# An antibody Fv against a helical face of a GYD domain-containing protein

A lysine projects from a helical surface of a GYD domain-containing protein, surrounded by acidic side chains and arginines. This highly charged patch is the target site for an antibody Fv. All structures and outcomes described here come from computation, and none is measured.

Target sequence: MTTYVLLLNWTELGIRNVRESPKRLDAARRQLEEMGGSFKDFYLTMGEHDMVAICEAPDDAVAARFAITLGMNGNVRTRTLKAFPEAAYRELIGTL

Starting design: VH: EVQLVESGGGLVQPGGSLRLSCAASGFTYENPDDHWVRQAPGKGLEWVASISLSINYTSYADSVKGRFTISADTSKNTAYLQMNSLRAEDTAVYYCAREDNPDLGSLYVLDYWGQGTLVTVSS VL: DIQMTQSPSSLSASVGDRVTITCRASQSISNYLAWYQQKPGKAPKLLIYSASKLQSGVPSRFSGSRSGTDFTLTISSLQPEDFATYYCQQTYSLPLTFGQGTKVEIK

The two are predicted to dock like this:
Amino acid sequence: MTTYVLLLNWTELGIRNVRESPKRLDAARRQLEEMGGSFKDFYLTMGEHDMVAICEAPDDAVAARFAITLGMNGNVRTRTLKAFPEAAYRELIGTL
Amino acid sequence: EVQLVESGGGLVQPGGSLRLSCAASGFTYENPDDHWVRQAPGKGLEWVASISLSINYTSYADSVKGRFTISADTSKNTAYLQMNSLRAEDTAVYYCAREDNPDLGSLYVLDYWGQGTLVTVSS
Amino acid sequence: DIQMTQSPSSLSASVGDRVTITCRASQSISNYLAWYQQKPGKAPKLLIYSASKLQSGVPSRFSGSRSGTDFTLTISSLQPEDFATYYCQQTYSLPLTFGQGTKVEIK
Repeated sequence: MTTYVLLLNWTELGIRNVRESPKRLDAARRQLEEMGGSFKDFYLTMGEHDMVAICEAPDDAVAARFAITLGMNGNVRTRTLKAFPEAAYRELIGTL
Repeated sequence: EVQLVESGGGLVQPGGSLRLSCAASGFTYENPDDHWVRQAPGKGLEWVASISLSINYTSYADSVKGRFTISADTSKNTAYLQMNSLRAEDTAVYYCAREDNPDLGSLYVLDYWGQGTLVTVSS
Repeated sequence: DIQMTQSPSSLSASVGDRVTITCRASQSISNYLAWYQQKPGKAPKLLIYSASKLQSGVPSRFSGSRSGTDFTLTISSLQPEDFATYYCQQTYSLPLTFGQGTKVEIK
């Protein structure tokens, strides 16, 4: 399992229909689960991004497919960060 | 006035199939979220499936996943539940239900219910 | 999945009694809870949504409240037509889940 940070912004369509956003989250969560991943955390945010999600997926291809599928609905744009949790971060740094 | 009418229930053998219909009236062209909820004889309510055409999404209870398919035909204002590989434990009254409250706190609230249609799975 | 634990499973009360039914969520669901009434042979009917908001056409003797993950339906003065089974439902997320029901019997 690899960790990803999804940075999300509503498109014009997504914000016009923002009352449906919780249902879109539920749909996205179950869709990622069907792909073998999971949501770890979700936040509505203020600032450069509208939402942040912490997700896991089996590999980069699954993470990419999930992000593309989210964007295809036209409600959000995503930026995806491949992330190393603290233990992995400490191990990585320890090999320098 | 909104009305939901289920049809398609009946007696079926295990392993058989049925298609339930939920005809809605009193709507014009809004794509509301529709749900199927079942109730086994003498038992409580169990959610079965949901469809939202506005967000292009379907979802199923684990007990029916892979066997049941929810769909909708907006031109007929009708939702459907295709039930395959039926089992005795699927015996229940099947209700269709619809959300219809724009209040923020009313998501997933089942405002309207049909009268129910009985499905009996027995050999 | 969010489990809804409803109690009691049944109760008997006299006309005019104050009746309280409780429902506990297995996790925080904010105020996203609905209450339904079901009379024998009939479909469920929405009574309360958002934990405490009364649906149009429902008598004011029905009320709902929340304390953390505990939710309460109260009938302030029980009437003969209130003989029914009552269900809570979390409206927070999929899968939708219901309490087991509380059968209210009128003495």

Residues are numbered sequentially along each chain, and antibody residues are labelled heavy or light. In the starting model, the lysine, target K23, forms salt bridges with heavy D33 and E99 and lies against heavy I55, L107 and Y108. The CDR-H2 loop runs alongside the helix from target E20 to R30, while CDR-L3 sits near target D26. Each mutant carries one substitution and is compared with the working design, the best found up to that point.

## The CDR-L3 and CDR-H3 loops

Judged against the starting design, light L94V confers no appreciable change in predicted binding. The leucine only grazes target D26 and R30, whereas the shorter valine settles against D26. Heavy Y57 also reaches D26, but heavy S54 and I55 lose their contacts with target E20, and heavy D33 fits less closely against K23. These gains and losses may cancel, and leucine stays.

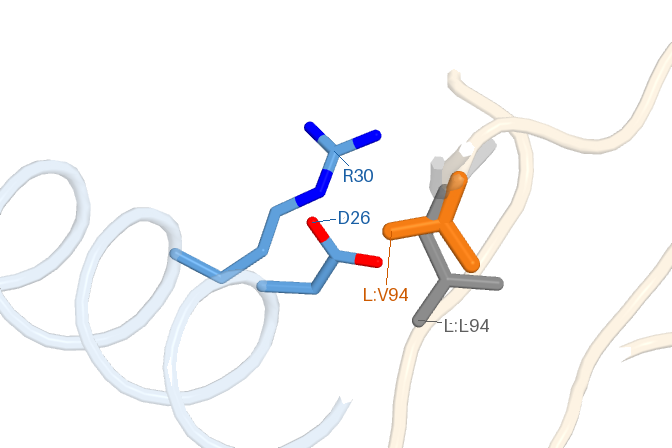
Light L94V beside target D26 and R30, with the old side chain in gray, the new one in orange and target residues in blue. Here and below, any dashes link polar atoms that lie close in one sampled model; only those that persist from model to model count as bonds in the text.

Mutant heavy L104A behaves in the model as a binder equivalent to the working design. This CDR-H3 leucine skims target R19, and alanine rests against the same residue. The large hydrophobic side chain apparently adds little at this edge of the site. The substitution is not kept.

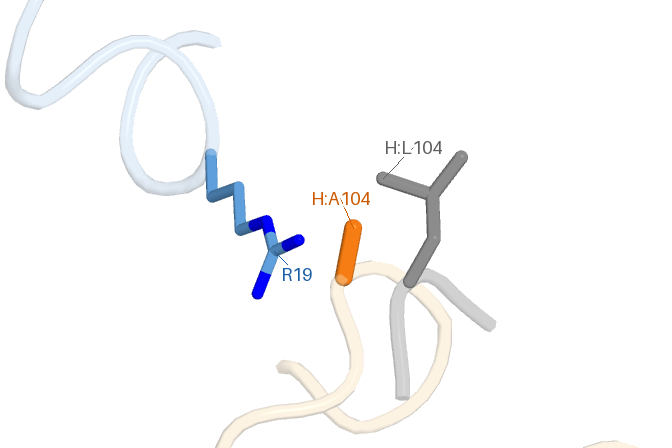
Heavy L104A beside target R19.

In silico, heavy Y108R should lower affinity for the target sharply. The CDR-H3 tyrosine lies against target K23 and D26 and hydrogen bonds to D26. Arginine could in principle pair with the aspartate, but it lacks the ring and brings positive charge close to the lysine. The mutant has no reliably modelled placement, so this explanation is tentative.

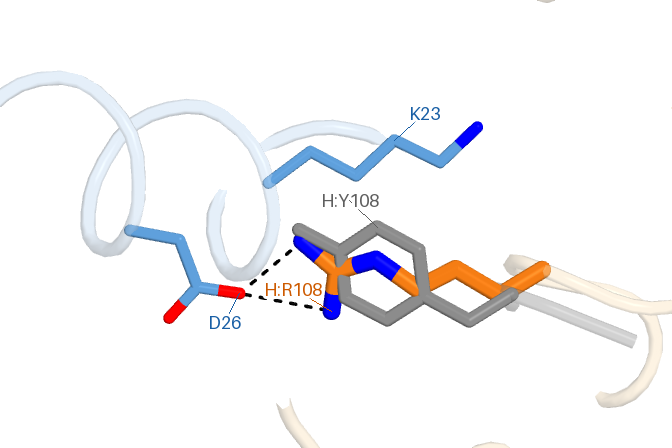
Heavy Y108R near target K23 and D26.

The binder with heavy Y108W is a far weaker predicted hit than the working design. Tryptophan remains aromatic and can donate a hydrogen bond, but its ring system is broader and its donor sits elsewhere. It may not fit the space beside target K23 and D26, although the model does not settle on an arrangement. Tyrosine is retained.

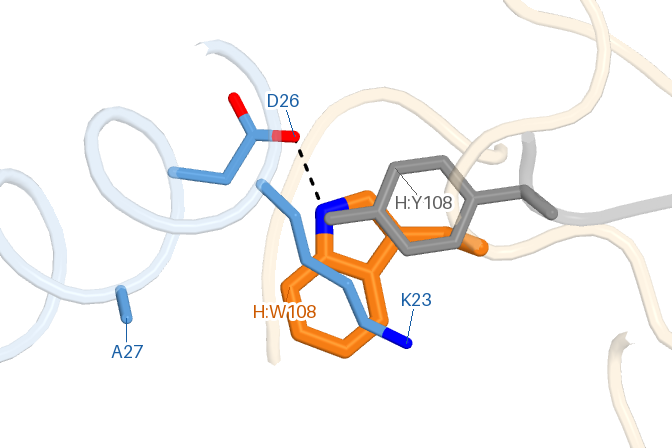
Heavy Y108W near target K23, D26 and A27.

Relative to the working design, light S93I confers diminished predicted binding. The CDR-L3 serine makes only glancing contact with target D26. A branched hydrocarbon may be awkward beside this charged surface, but the mutant's position on the target is too uncertain to confirm that. Serine remains.

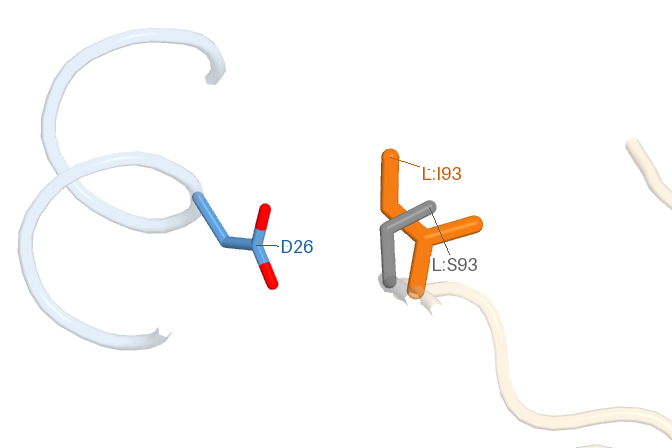
Light S93I near target D26.

## CDR-H2 and CDR-H3 along the helix

Mutant heavy S54D behaves computationally as a compromised binder and is set aside. The CDR-H2 serine hydrogen bonds to target E20. Aspartate would replace a hydroxyl donor with a carboxylate facing another carboxylate. Repulsion is a reasonable inference, though no dependable model of the mutant complex emerges.

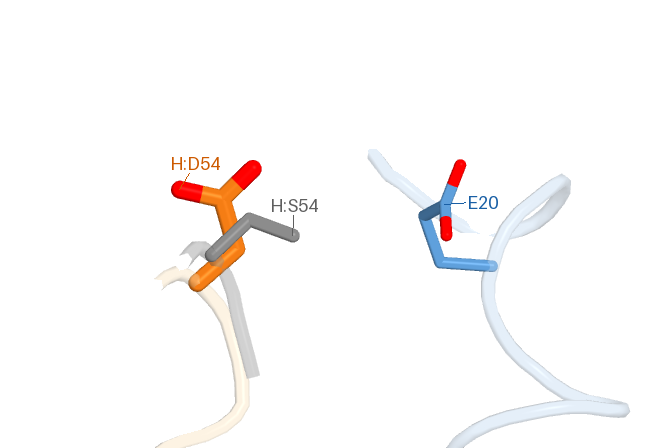
Heavy S54D near target E20.

Heavy Y108F is expected to lower affinity greatly. Phenylalanine keeps the ring and removes only the hydroxyl, the group suited to hydrogen bonding with target D26. The mutant cannot be placed with confidence, but so large a penalty for so small a change suggests that the hydroxyl matters. The starting sequence is still the working design.

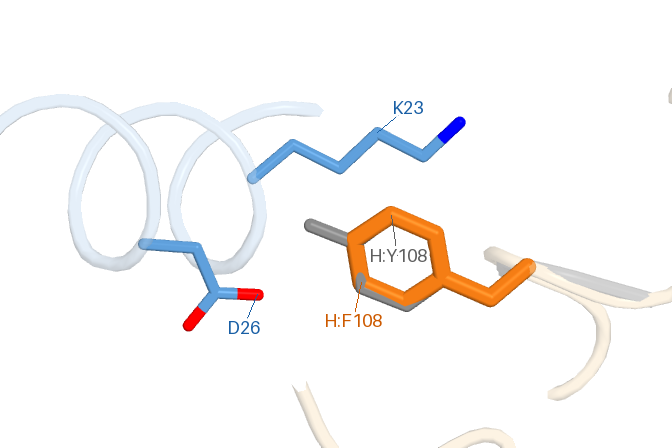
Heavy Y108F laid onto the earlier design's pose, with target K23 and D26.

The binder with heavy S59F is a stronger predicted hit and becomes the working design. It gives up the serine's hydrogen bond to target R30, and the phenyl ring instead lies against D26 and A27. Nearby, heavy Y57 gains contact with target Q31, while heavy D33 loses some packing against K23. An alanine leaves room on a helix surface, and covering it with a ring probably yields more than an exposed hydrogen bond that competes with water.

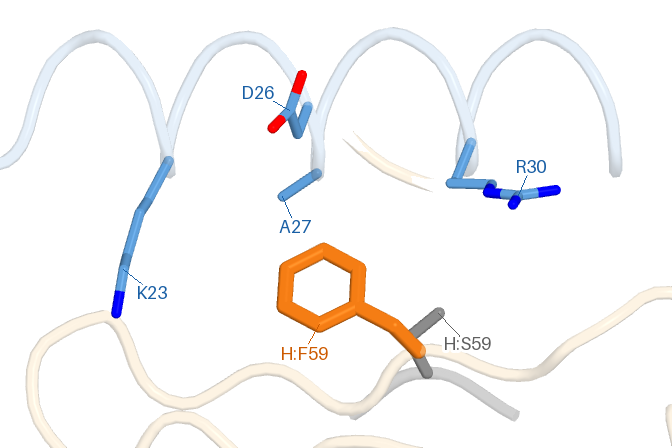
Heavy S59F with target K23, D26, A27 and R30.

Compared with this new working design, heavy I55A confers diminished binding in the prediction. Isoleucine spans target E20, K23 and R24, but alanine reaches only R24. Heavy Y57 trades its contact with target Q31 for one with K23, and heavy L104 loses contact with R19. Long charged side chains have hydrocarbon stems, and isoleucine is presumably valuable because it covers them. It stays in place.

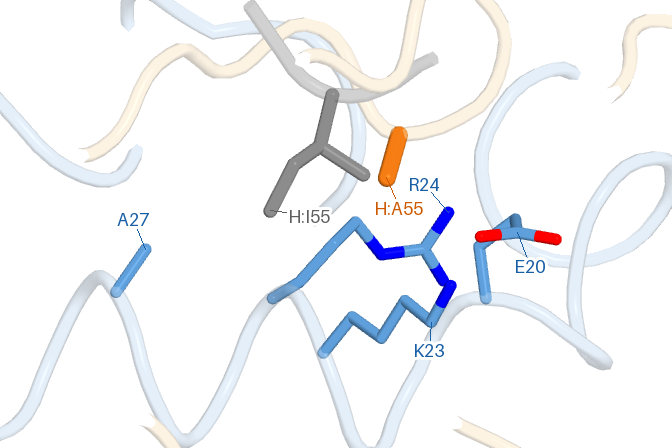
Heavy I55A with target E20, K23, R24 and A27.

## CDR-L3 beside target D26

Mutant light S93R behaves as an improved binder in the model and is carried forward with heavy S59F. Where serine brushes target D26, arginine extends toward target R29, placing like charges close together. The contacts do not explain the gain. Taken with the isoleucine result, it may mean that this position prefers a flexible polar side chain to a branched nonpolar one.

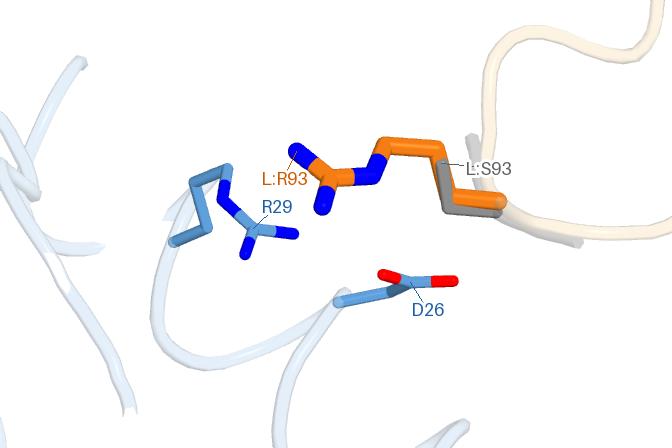
Light S93R with target D26 and R29.

In silico, light L94E should lower affinity. In the current working design, the backbone of light L94 hydrogen bonds to target D26. With glutamate that bond disappears and a negative charge sits near the aspartate, a likely source of repulsion. Heavy S54 also loses packing against target E20, as does heavy Y57 against Q31. The substitution is dropped.

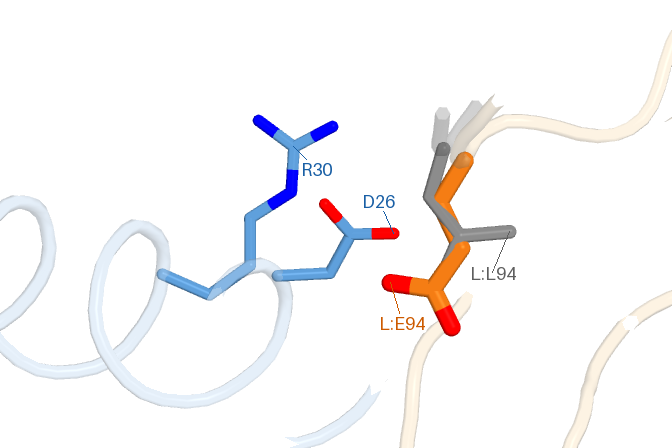
Light L94E with target D26 and R30.

## The heavy chain around target K23 and A27

The binder with heavy D33Y is a much weaker predicted hit, so aspartate is retained. This CDR-H1 residue forms a salt bridge with target K23, despite lying near the like-charged E20. Tyrosine still touches the lysine but cannot balance its charge, and heavy S54 loses packing against E20. The lost salt bridge is the likeliest cause, though the added bulk may contribute.

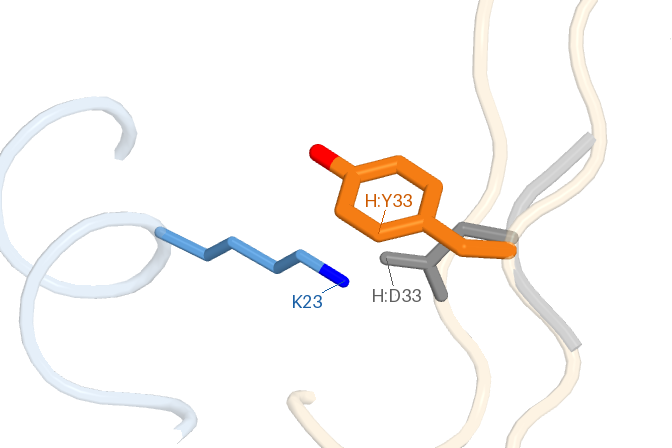
Heavy D33Y beside target K23.

Judged against the working design, heavy Y108H confers greatly diminished predicted binding. Histidine preserves a hydrogen bond to target D26, but its smaller ring no longer nestles against K23 and D26. The salt bridge from heavy E99 to K23 also goes, while light R93 comes to rest against target R29 and heavy D33 is no longer close to E20. Phenylalanine offers the ring without the bond, and histidine the bond without the fit. Tyrosine appears to be needed for both, and it stays.

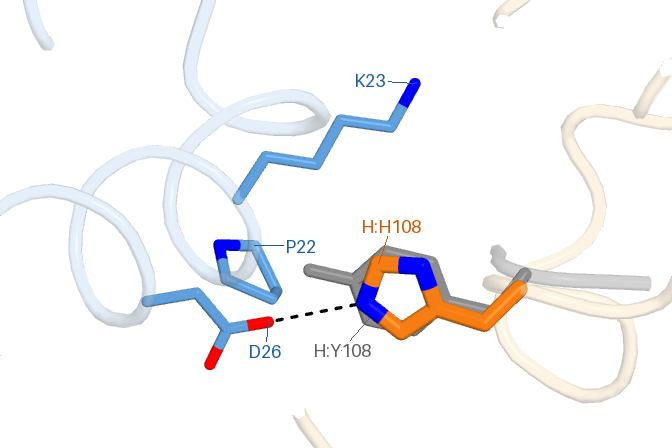
Heavy Y108H with target P22, K23 and D26.

Mutant heavy Y57S is modelled as a binder about equivalent to the working design. The CDR-H2 tyrosine covers target A27, R30 and Q31, whereas serine scarcely reaches A27 and R30. Heavy S54 loses packing against target E20 as well. The contacts do not show why this costs so little, a reminder that a broad contact need not be an important one. With no gain, tyrosine remains.

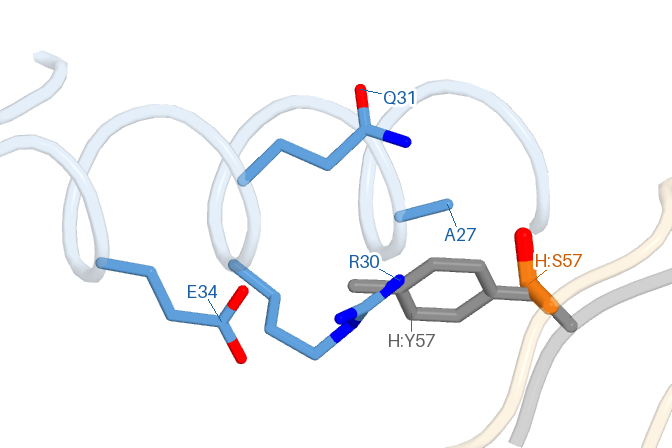
Heavy Y57S with target A27, R30, Q31 and E34.

Heavy E99Q should not appreciably alter computed affinity. The neutral amide gives up the salt bridge to target K23 and finds no lasting partner on the target. However, heavy S52 and S54 now hydrogen bond to the lysine, while S54 loses packing against target E20 and heavy L104 against R19. The serines may compensate for the missing charge, with heavy D33 still paired to K23. Glutamate is kept.

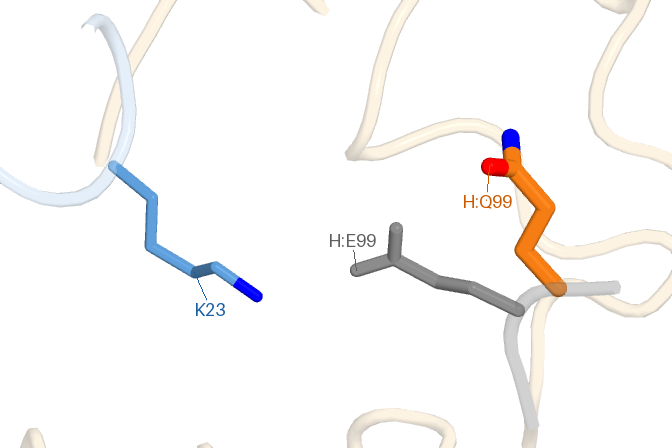
Heavy E99Q beside target K23.

## The light and heavy chains at target D26

The binder with light L94A is a stronger predicted hit and becomes the working design. Alanine keeps the backbone hydrogen bond to target D26 and adds close packing against it. Elsewhere, heavy S54 loses its hydrogen bond to target E20, and heavy D33 is no longer near that like charge. A small neutral side chain may let the loop sit more snugly on D26. Valine also reaches D26 without a net gain, but it is bulkier and was tried before the neighbouring substitutions were present.

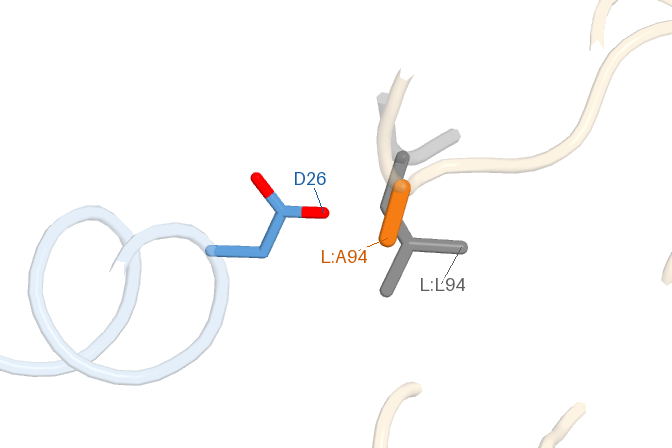
Light L94A beside target D26.

Against the working design, heavy F59N confers severely diminished predicted binding and is not adopted. Asparagine gives up the ring's contacts with target D26 and A27 and only skirts R30. Heavy Y57 loses contact with target Q31, and a restored hydrogen bond from heavy S54 to E20 does not make up the difference. Both small polar residues, serine and asparagine, fare worse than phenylalanine, supporting the inference that this position benefits from covering the helix.

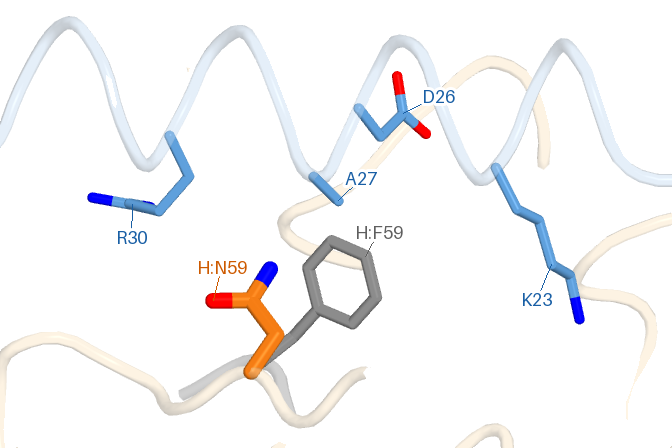
Heavy F59N with target K23, D26, A27 and R30.

## What the target asks of a binder

The best design overall combines heavy S59F, light S93R and light L94A. It is predicted to bind far better than the starting design, although confidence in its modelled interface is only moderate.

Final design: VH: EVQLVESGGGLVQPGGSLRLSCAASGFTYENPDDHWVRQAPGKGLEWVASISLSINYTFYADSVKGRFTISADTSKNTAYLQMNSLRAEDTAVYYCAREDNPDLGSLYVLDYWGQGTLVTVSS VL: DIQMTQSPSSLSASVGDRVTITCRASQSISNYLAWYQQKPGKAPKLLIYSASKLQSGVPSRFSGSRSGTDFTLTISSLQPEDFATYYCQQTYRAPLTFGQGTKVEIK

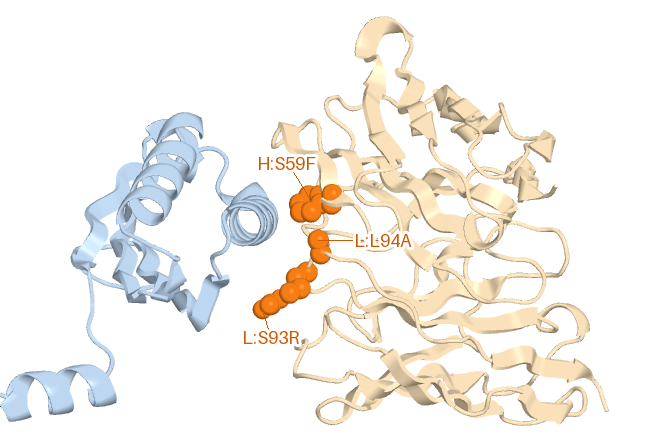
The whole final complex, with the target in pale blue, the binder in pale orange and the side chains that differ from the start as orange spheres.

The predictions favor a binder organized around target K23 and D26. For the lysine, they favor a carboxylate at heavy 33 and a substantial hydrophobic side chain at heavy 55, lying across the stems of target E20, K23 and R24. At heavy 108 they favor tyrosine specifically, with its ring against K23 and D26 and its hydrogen bond to the aspartate. Farther along the helix, they prefer phenylalanine at heavy 59 over target D26 and A27, and alanine at light 94, whose backbone bonds to D26. Arginine is favored at light 93 for reasons that remain unclear. Heavy 57, 99 and 104 each tolerate the one substitution tried, so they appear to carry less of the interface.

The predictions argue against acidic residues at heavy 54 and light 94, where they face target E20 and D26, and against isoleucine at light 93. They also disfavor trimming heavy 55 to alanine, placing a small polar residue at heavy 59, exchanging the heavy 33 carboxylate for a bulky neutral ring, and replacing heavy Y108, even with another aromatic residue.